Antibody Fv design against a putative transcriptional regulator from Halapricum desulfuricans

An acidic surface is awkward to bind, because its carboxylates are well hydrated and a binder must replace the water it displaces with well-placed charges or hydrogen bonds. The site on this target, a putative HTH-domain transcriptional regulator from Halapricum desulfuricans, posed that problem across helices and loops rich in aspartate and glutamate.

Target sequence: MAESTVSQRGWELVAEHDGMALVLGAIVELDPAESYTRAELADAAGMSLKDLYLSETITALTDIGLLDRDESDGEVTYAIDDDSPVYERAVGFEQALTE

Starting Fv: VH: EVQLVESGGGLVQPGGSLRLSCAASGFYLIHKVMNWVRQAPGKGLEWVGEILYKPYGYTTHYAESVKGRFTISRDDSKNSLYLQMNSLKTEDTAVYYCARSRPPRKKRRSRNGFGGPWGQGTTVTVSS VL: DIVMTQTPLSLSVTPGQPASISCKSSQSLVDSYGYNLLNWVLQKPGQSPQRLIYEASNRDSGVPDRFSGSGSGTDFTLKISRVEAEDVGVYYCMQYRSLVTFGQGTKLEIK

Computed backbone of the complex, before any changes:
Amino acid sequence: MAESTVSQRGWELVAEHDGMALVLGAIVELDPAESYTRAELADAAGMSLKDLYLSETITALTDIGLLDRDESDGEVTYAIDDDSPVYERAVGFEQALTE
Amino acid sequence: EVQLVESGGGLVQPGGSLRLSCAASGFYLIHKVMNWVRQAPGKGLEWVGEILYKPYGYTTHYAESVKGRFTISRDDSKNSLYLQMNSLKTEDTAVYYCARSRPPRKKRRSRNGFGGPWGQGTTVTVSS
Amino acid sequence: DIVMTQTPLSLSVTPGQPASISCKSSQSLVDSYGYNLLNWVLQKPGQSPQRLIYEASNRDSGVPDRFSGSGSGTDFTLKISRVEAEDVGVYYCMQYRSLVTFGQGTKLEIK
Repeated sequence: MAESTVSQRGWELVAEHDGMALVLGAIVELDPAESYTRAELADAAGMSLKDLYLSETITALTDIGLLDRDESDGEVTYAIDDDSPVYERAVGFEQALTE
Repeated sequence: EVQLVESGGGLVQPGGSLRLSCAASGFYLIHKVMNWVRQAPGKGLEWVGEILYKPYGYTTHYAESVKGRFTISRDDSKNSLYLQMNSLKTEDTAVYYCARSRPPRKKRRSRNGFGGPWGQGTTVTVSS
Repeated sequence: DIVMTQTPLSLSVTPGQPASISCKSSQSLVDSYGYNLLNWVLQKPGQSPQRLIYEASNRDSGVPDRFSGSGSGTDFTLKISRVEAEDVGVYYCMQYRSLVTFGQGTKLEIK
């Protein structure tokens, strides 16, 4: 879209990244007390690691603050920011759809 | 408007039972450790117990002073936490608060527990 | 259980003067990643508790910078550089390394 960036509207973000819905669905089910590698996120989402990488979904989720990237242990891991408003709304949306 | 609201307190005789409720709004309990903390009149804060969430099997832990008499439960679909108190004693007289926390993490940020909200508390009085 | 011991239990301070509260634990509160699993909590008169400091030294959002936490292992300190009237209340340290325990509390009053 000529007027849009990745952050223009939330549902456009989902539409612009292949597998974003799968990754969001995994995130709301995963334990937010753990940290995850890209491979673990891909597995939880039911995606290949290649597809997850090419979609740039993890980068987009990190940019909006839903994931926090950590390189301190020599391995890149991601923690779910369960204090973020996006996380709480995603959990609520999932619950509304499955109840 | 993140809130916890306790209710169900009242006057009860020793040996009696009472059930407290804690309703959350503005956030979801589903991935939070939930806690009860109490404060006897003129005394300090005392942790009562906790209930973990689904990946941890909803495991509960209790302070020794209440073990066997109190039961914590939760209903994530109602976004509510409960404390069933049985065989009440006069020393259980307190204001009861609910609060959220997290399990210890392998790696973490500033998301450890008890950061808020705390509820306003509900008063339990155990007296003959 | 990890025992938390606060000193002093009561503090009376002239406005504008510093205050210092000590908290000692019976066991180390350091986790395997080097974080101290200790919070400082304030309960103002007639109010619910509120967290001021997490992980020994990090201020919560909205907490004035006159509050600072320090220490590691078993010895922790909360300092208020210039006490104000609104700082009145009871201060608790609490550990979450093994279950949860609170210190006895330190009552801060204004002279």

All structures and outcomes here were predicted by a model, and none was measured. Residues were numbered sequentially along each chain, without an antibody numbering scheme.

1. The first trial combined heavy-chain Y28F, H31Y and R102P. Y28 had rested against target V91, G92 and Q95, its backbone hydrogen-bonded to E88. H31 had touched target E29 and P32 and hydrogen-bonded to Y87, while R102 had formed salt bridges with target D82 and D83. The predicted binding call was a large loss against the starting design, which remained the current lead. The variant could not be placed reliably on the target. Removing the arginine's charge or crowding position 31 might have contributed, but the changes could not be separated.

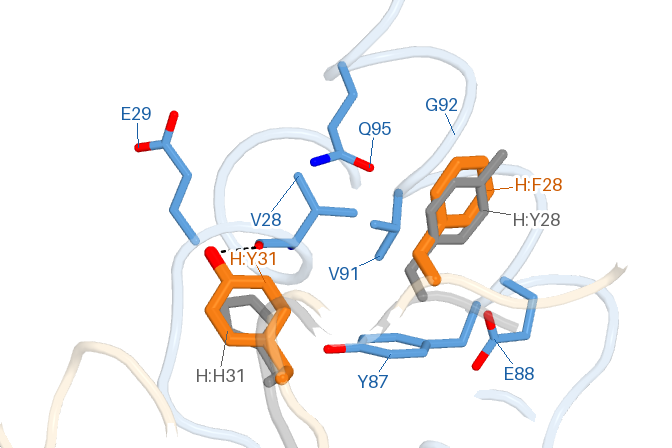
Heavy-chain H31Y and Y28F near target E29, Y87, E88, V91 and Q95, with old side chains gray, new ones orange and target residues blue. Only one of the repeated predictions is pictured each time, with dashes for its possible hydrogen bonds; the description keeps to bonds found in a majority of the models.

2. Heavy-chain Y53M replaced a tyrosine that had lain against target D31 and hydrogen-bonded to it. In this model, the change appeared to leave the binder far worse at binding, and it was dropped. No dependable complex emerged. Methionine lacks both the hydroxyl and the flat ring, so one or both probably mattered.

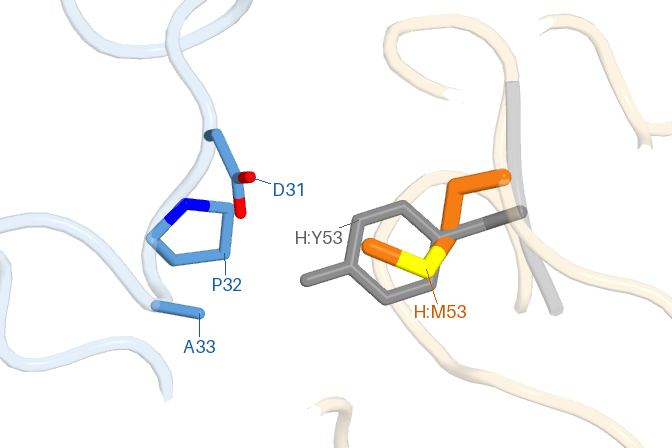
Heavy-chain Y53M with target D31, P32 and A33.

3. Heavy-chain Y28R removed the ring lying on target V91, G92 and Q95. With arginine swapped in, the binder was predicted to bind much like the current lead, which stayed. In a shifted pose, R28 kept the backbone bond to target E88 and the packing on V91 and G92, and hydrogen-bonded to Q95. Its long side chain apparently covered the helix about as well as tyrosine had.

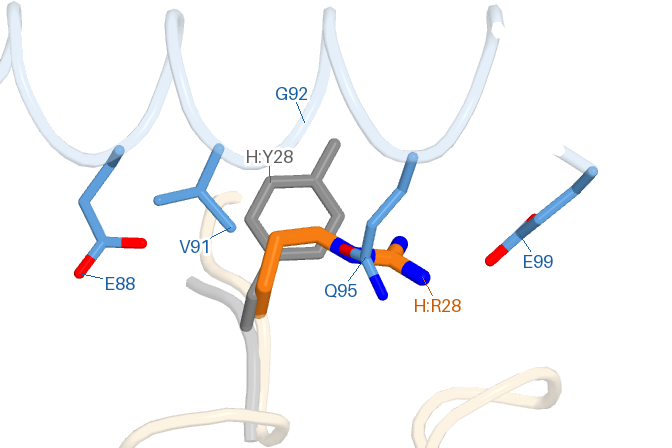
Heavy-chain Y28R with target E88, V91, G92, Q95 and E99.

4. Heavy-chain I30K changed a residue that had only grazed target V91 and Q95. The variant was predicted to bind about as strongly as the current lead and was not kept. K30 formed a salt bridge with target E29, which may only have repaid the cost of desolvating and ordering the lysine.

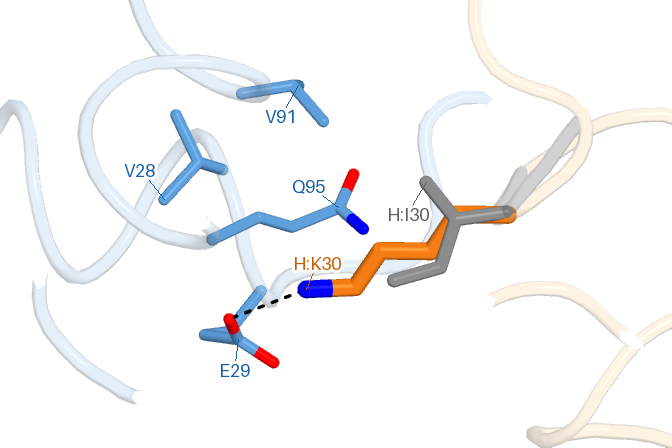
Heavy-chain I30K with target V28, E29, V91 and Q95.

5. Heavy-chain K107S shortened a CDR-H3 residue that had made no persistent contact with the target. The computed binding call was a gain, and the variant became the current lead. S107 merely brushed target S35, which did not explain the result. The pose shifted, so the benefit may have come indirectly, from how the loop settled.

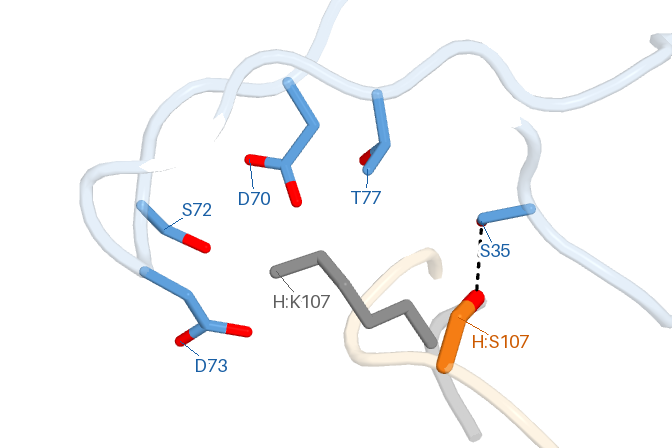
Heavy-chain K107S with target S35, D70, S72, D73 and T77.

6. Heavy-chain I30N and K106F came together. I30 had scarcely reached target V91 and Q95, whereas K106 had formed salt bridges with target D31 and E34 and leaned on E34. In the model, the pair left the binder much worse at binding and was discarded. The binding mode was too uncertain to read. Trading a paired charge for a hydrophobic ring seemed the likelier cause, though neither change was tested alone.

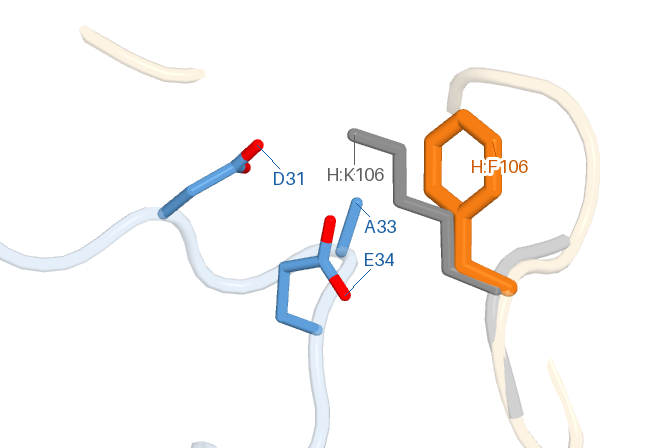
Heavy-chain K106F with target D31, A33 and E34.

7. This trial made heavy-chain K32R, Y56R and R111S. K32 had paired with target E88, Y56 had packed and hydrogen-bonded at target D31, and R111 had engaged target D82 and the P32 backbone. With these swapped in, the Fv ended up a stronger predicted binder and became the current lead. R32 formed salt bridges with target D82, D83 and E88 and hydrogen-bonded to the D82 backbone. R56 paired with target D31 and E34, while S111 made no lasting contact. Broad guanidinium groups plausibly suited these clustered carboxylates, but the credit belonged to the set.

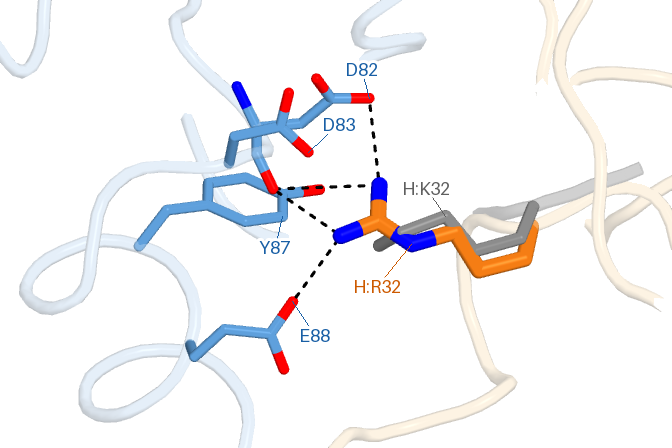
Heavy-chain K32R with target D82, D83, Y87 and E88.

8. Heavy-chain I30T and H31N altered neighbours in CDR-H1. I30 had skimmed target V91 and Q95, while H31 had packed against target V28 and P32 and hydrogen-bonded to Y87 and the V28 backbone. The variant was computed to bind more strongly than the current lead and replaced it. T30 sat against target V91 and hydrogen-bonded to Q95, and N31 preserved the histidine's hydrogen bonds and its contact with target P32. Heavy-chain P55 and R56 also gained packing on target L30 and D31, respectively. Together, the smaller polar residues may have allowed a closer fit.

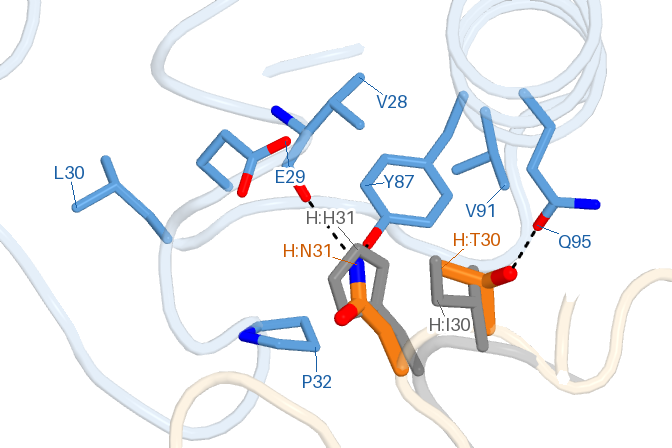
Heavy-chain H31N and I30T with target V28, P32, Y87, V91 and Q95.

9. Heavy-chain R56G, R102L and P104A followed. R56 had paired with target D31 and E34, R102 had paired with target D82 and D83, and P104 had lightly touched target A33. The predicted call was a large loss, so the current lead stood. None of the new residues held a contact, and heavy-chain K106 lost its hold on target A33 and E34. A new salt bridge from heavy-chain R108 to target D82 did not compensate. Removing arginines from both acidic patches was the probable cost.

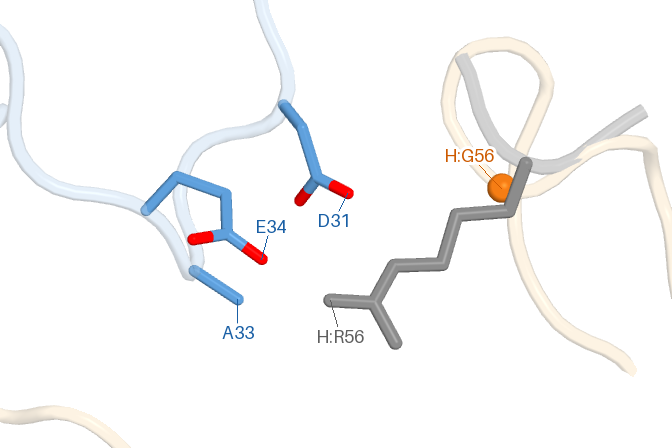
Heavy-chain R56G with target D31, A33 and E34.

10. Heavy-chain R32H was paired with P104W. R32 had bridged target D82 and E88 and bonded to the D82 backbone, while P104 had just reached target A33. In this model, the changes appeared to make binding far worse, and neither was kept. H32 and W104 found no steady partners, and heavy-chain K106 let go of target A33, E34 and S35, although heavy-chain R108 gained a salt bridge with target D81. Shorter, mostly neutral histidine was probably a poor substitute for arginine, and tryptophan may also have disturbed CDR-H3.

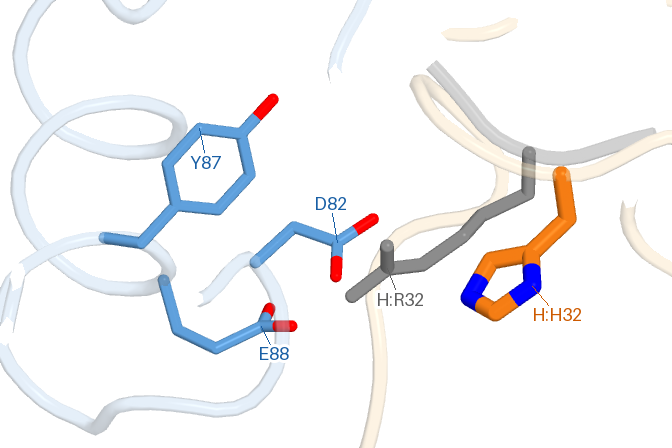
Heavy-chain R32H with target D82, Y87 and E88.

11. This trial combined heavy-chain R56N, R105I and K106R. R56 had bridged target D31 and E34, and R105 had grazed target A33. K106 had lain against target E34, its backbone hydrogen-bonded to A33 and S35. With the three swapped in, the Fv ended up a much weaker predicted binder and was set aside. N56 made no stable contact, I105 packed against target A33, and R106 only brushed target S35. Heavy-chain R108 also lost target D70 and S72. Both the missing charge at position 56 and a loosened CDR-H3 could have contributed.

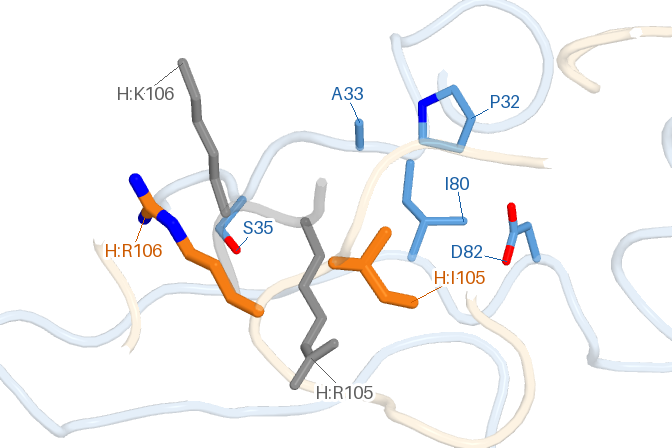
Heavy-chain K106R and R105I with target P32, A33, S35, I80 and D82, the earlier binder overlaid on the new pose.

12. Heavy-chain P55D and R105K replaced a proline resting on target L30 and D31 and an arginine at the edge of target A33. The variant was predicted to bind less strongly than the current lead and was dropped. K105 paired with target D82 and bonded to the P32 and I80 backbones. D55 bonded to the backbone of target D31 but sat near its carboxylate, and heavy-chain R56 lost its packing there. Charge repulsion or loss of the proline may have outweighed the lysine's new contacts.

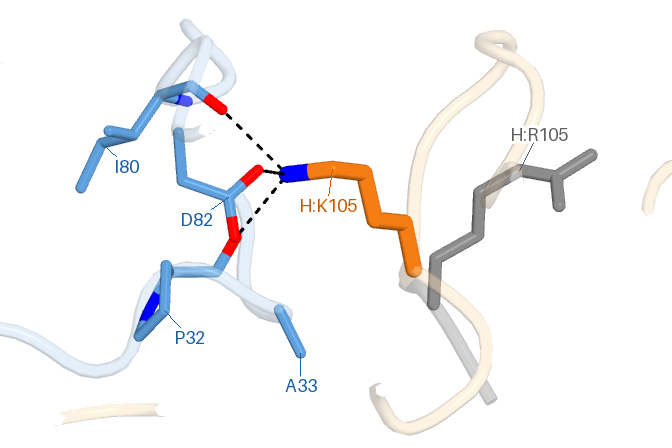
Heavy-chain R105K with target P32, A33, I80 and D82.

13. Heavy-chain S107R replaced a serine in glancing contact with target A33, S35 and A79. The modelled binding call was essentially no change, and serine stayed. R107 formed salt bridges with target D68 and D70 and packed against D70 and A79. Heavy-chain S110 bonded to target D83, while heavy-chain K106 left target A33, E34 and S35 for D73. The new contacts apparently just offset those surrendered.

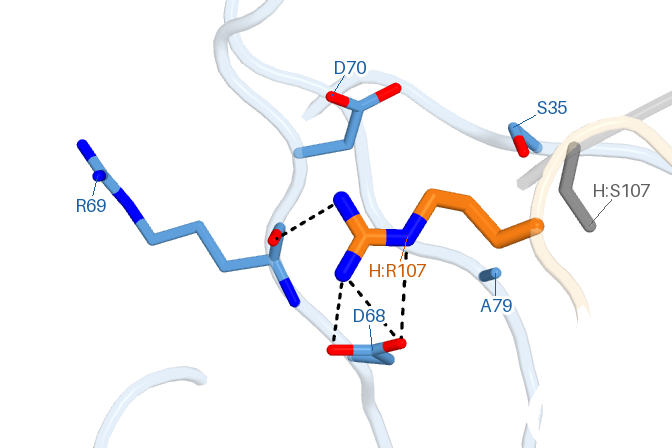
Heavy-chain S107R with target S35, D68, R69, D70 and A79.

14. Heavy-chain Y53H, P55L and R105L were made together. Y53 had hydrogen-bonded to target D31 and packed against D31 and P32, P55 had covered target L30 and D31, and R105 had hardly met target A33. In the model, the set left the binder far worse at binding and was not carried forward. No trustworthy pose was obtained. The result agreed with the sensitivity of heavy-chain Y53 in trial 2, although the leucines could have shared the blame.

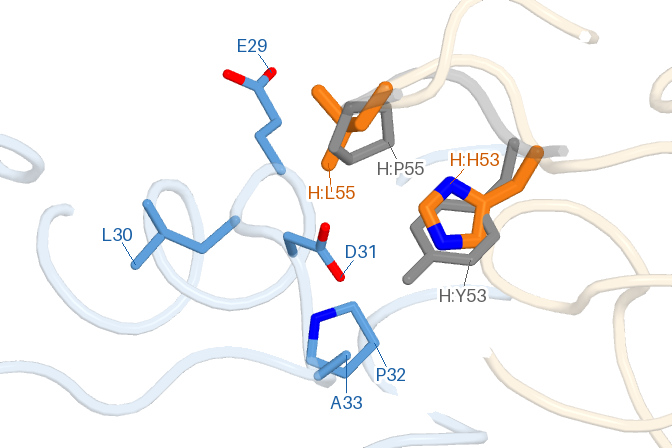
Heavy-chain P55L and Y53H with target E29, L30, D31, P32 and A33.

15. Heavy-chain P55R and R109P changed the proline on target L30 and D31 and an arginine that had lain over target A79 while bridging D68 and D81. With both swapped in, the Fv ended up a weaker predicted binder, and the current lead stood. R55 packed only against target D31, P109 had no regular contact, and heavy-chain K106 exchanged its backbone bond to target A33 for salt bridges with D70 and D73. Losing the original arginine's pairing or the original proline's fit could each have explained the decline.

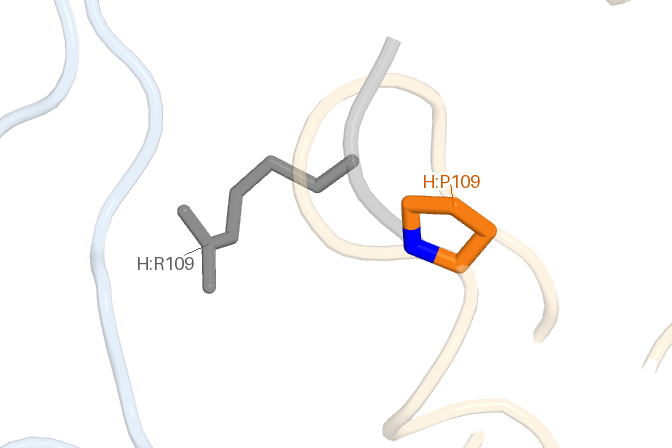
Heavy-chain R109P, with the earlier binder overlaid on the new pose.

The best design came from trial 8 and carried heavy-chain I30T, H31N, K32R, Y56R, K107S and R111S. It was predicted to bind far better than the start, through a confidently modelled interface.

Final Fv: VH: EVQLVESGGGLVQPGGSLRLSCAASGFYLTNRVMNWVRQAPGKGLEWVGEILYKPRGYTTHYAESVKGRFTISRDDSKNSLYLQMNSLKTEDTAVYYCARSRPPRKSRRSSNGFGGPWGQGTTVTVSS VL: DIVMTQTPLSLSVTPGQPASISCKSSQSLVDSYGYNLLNWVLQKPGQSPQRLIYEASNRDSGVPDRFSGSGSGTDFTLKISRVEAEDVGVYYCMQYRSLVTFGQGTKLEIK

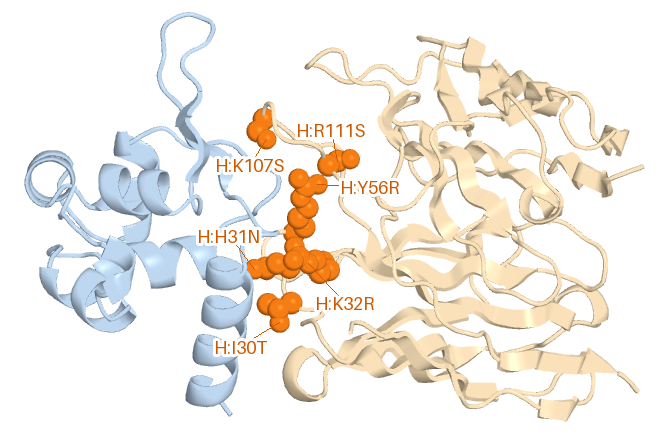
The final complex, with the target pale blue, the binder pale orange and side chains that differ from the start as orange spheres.

The predictions favored heavy-chain arginines placed among the target's carboxylates: R32 at D82 and E88, R56 at D31 and E34, R102 at D82 and D83, and R109 at D68 and D81. Heavy-chain K54 and R108 added salt bridges to target E29 and D70, respectively. Along the target loop from L30 to S35, the preferred fit used heavy-chain tyrosine at 53, proline at 55 and the backbone of K106. Against the target helices, small polar residues suited heavy-chain 30 and 31, while 28 accepted tyrosine or arginine. Most of these preferences rested on combined changes, and only Y53M and K107S altered the outcome alone.

The predictions disfavored replacing heavy-chain Y53, along with combinations that removed paired basic residues or put an acid beside target D31. Extra positive charge was not enough by itself, since it brought no predicted gain at heavy-chain 28, 30 or 107. Charge appeared most useful where it reached clustered carboxylates while leaving the neighbouring backbone hydrogen bonds intact.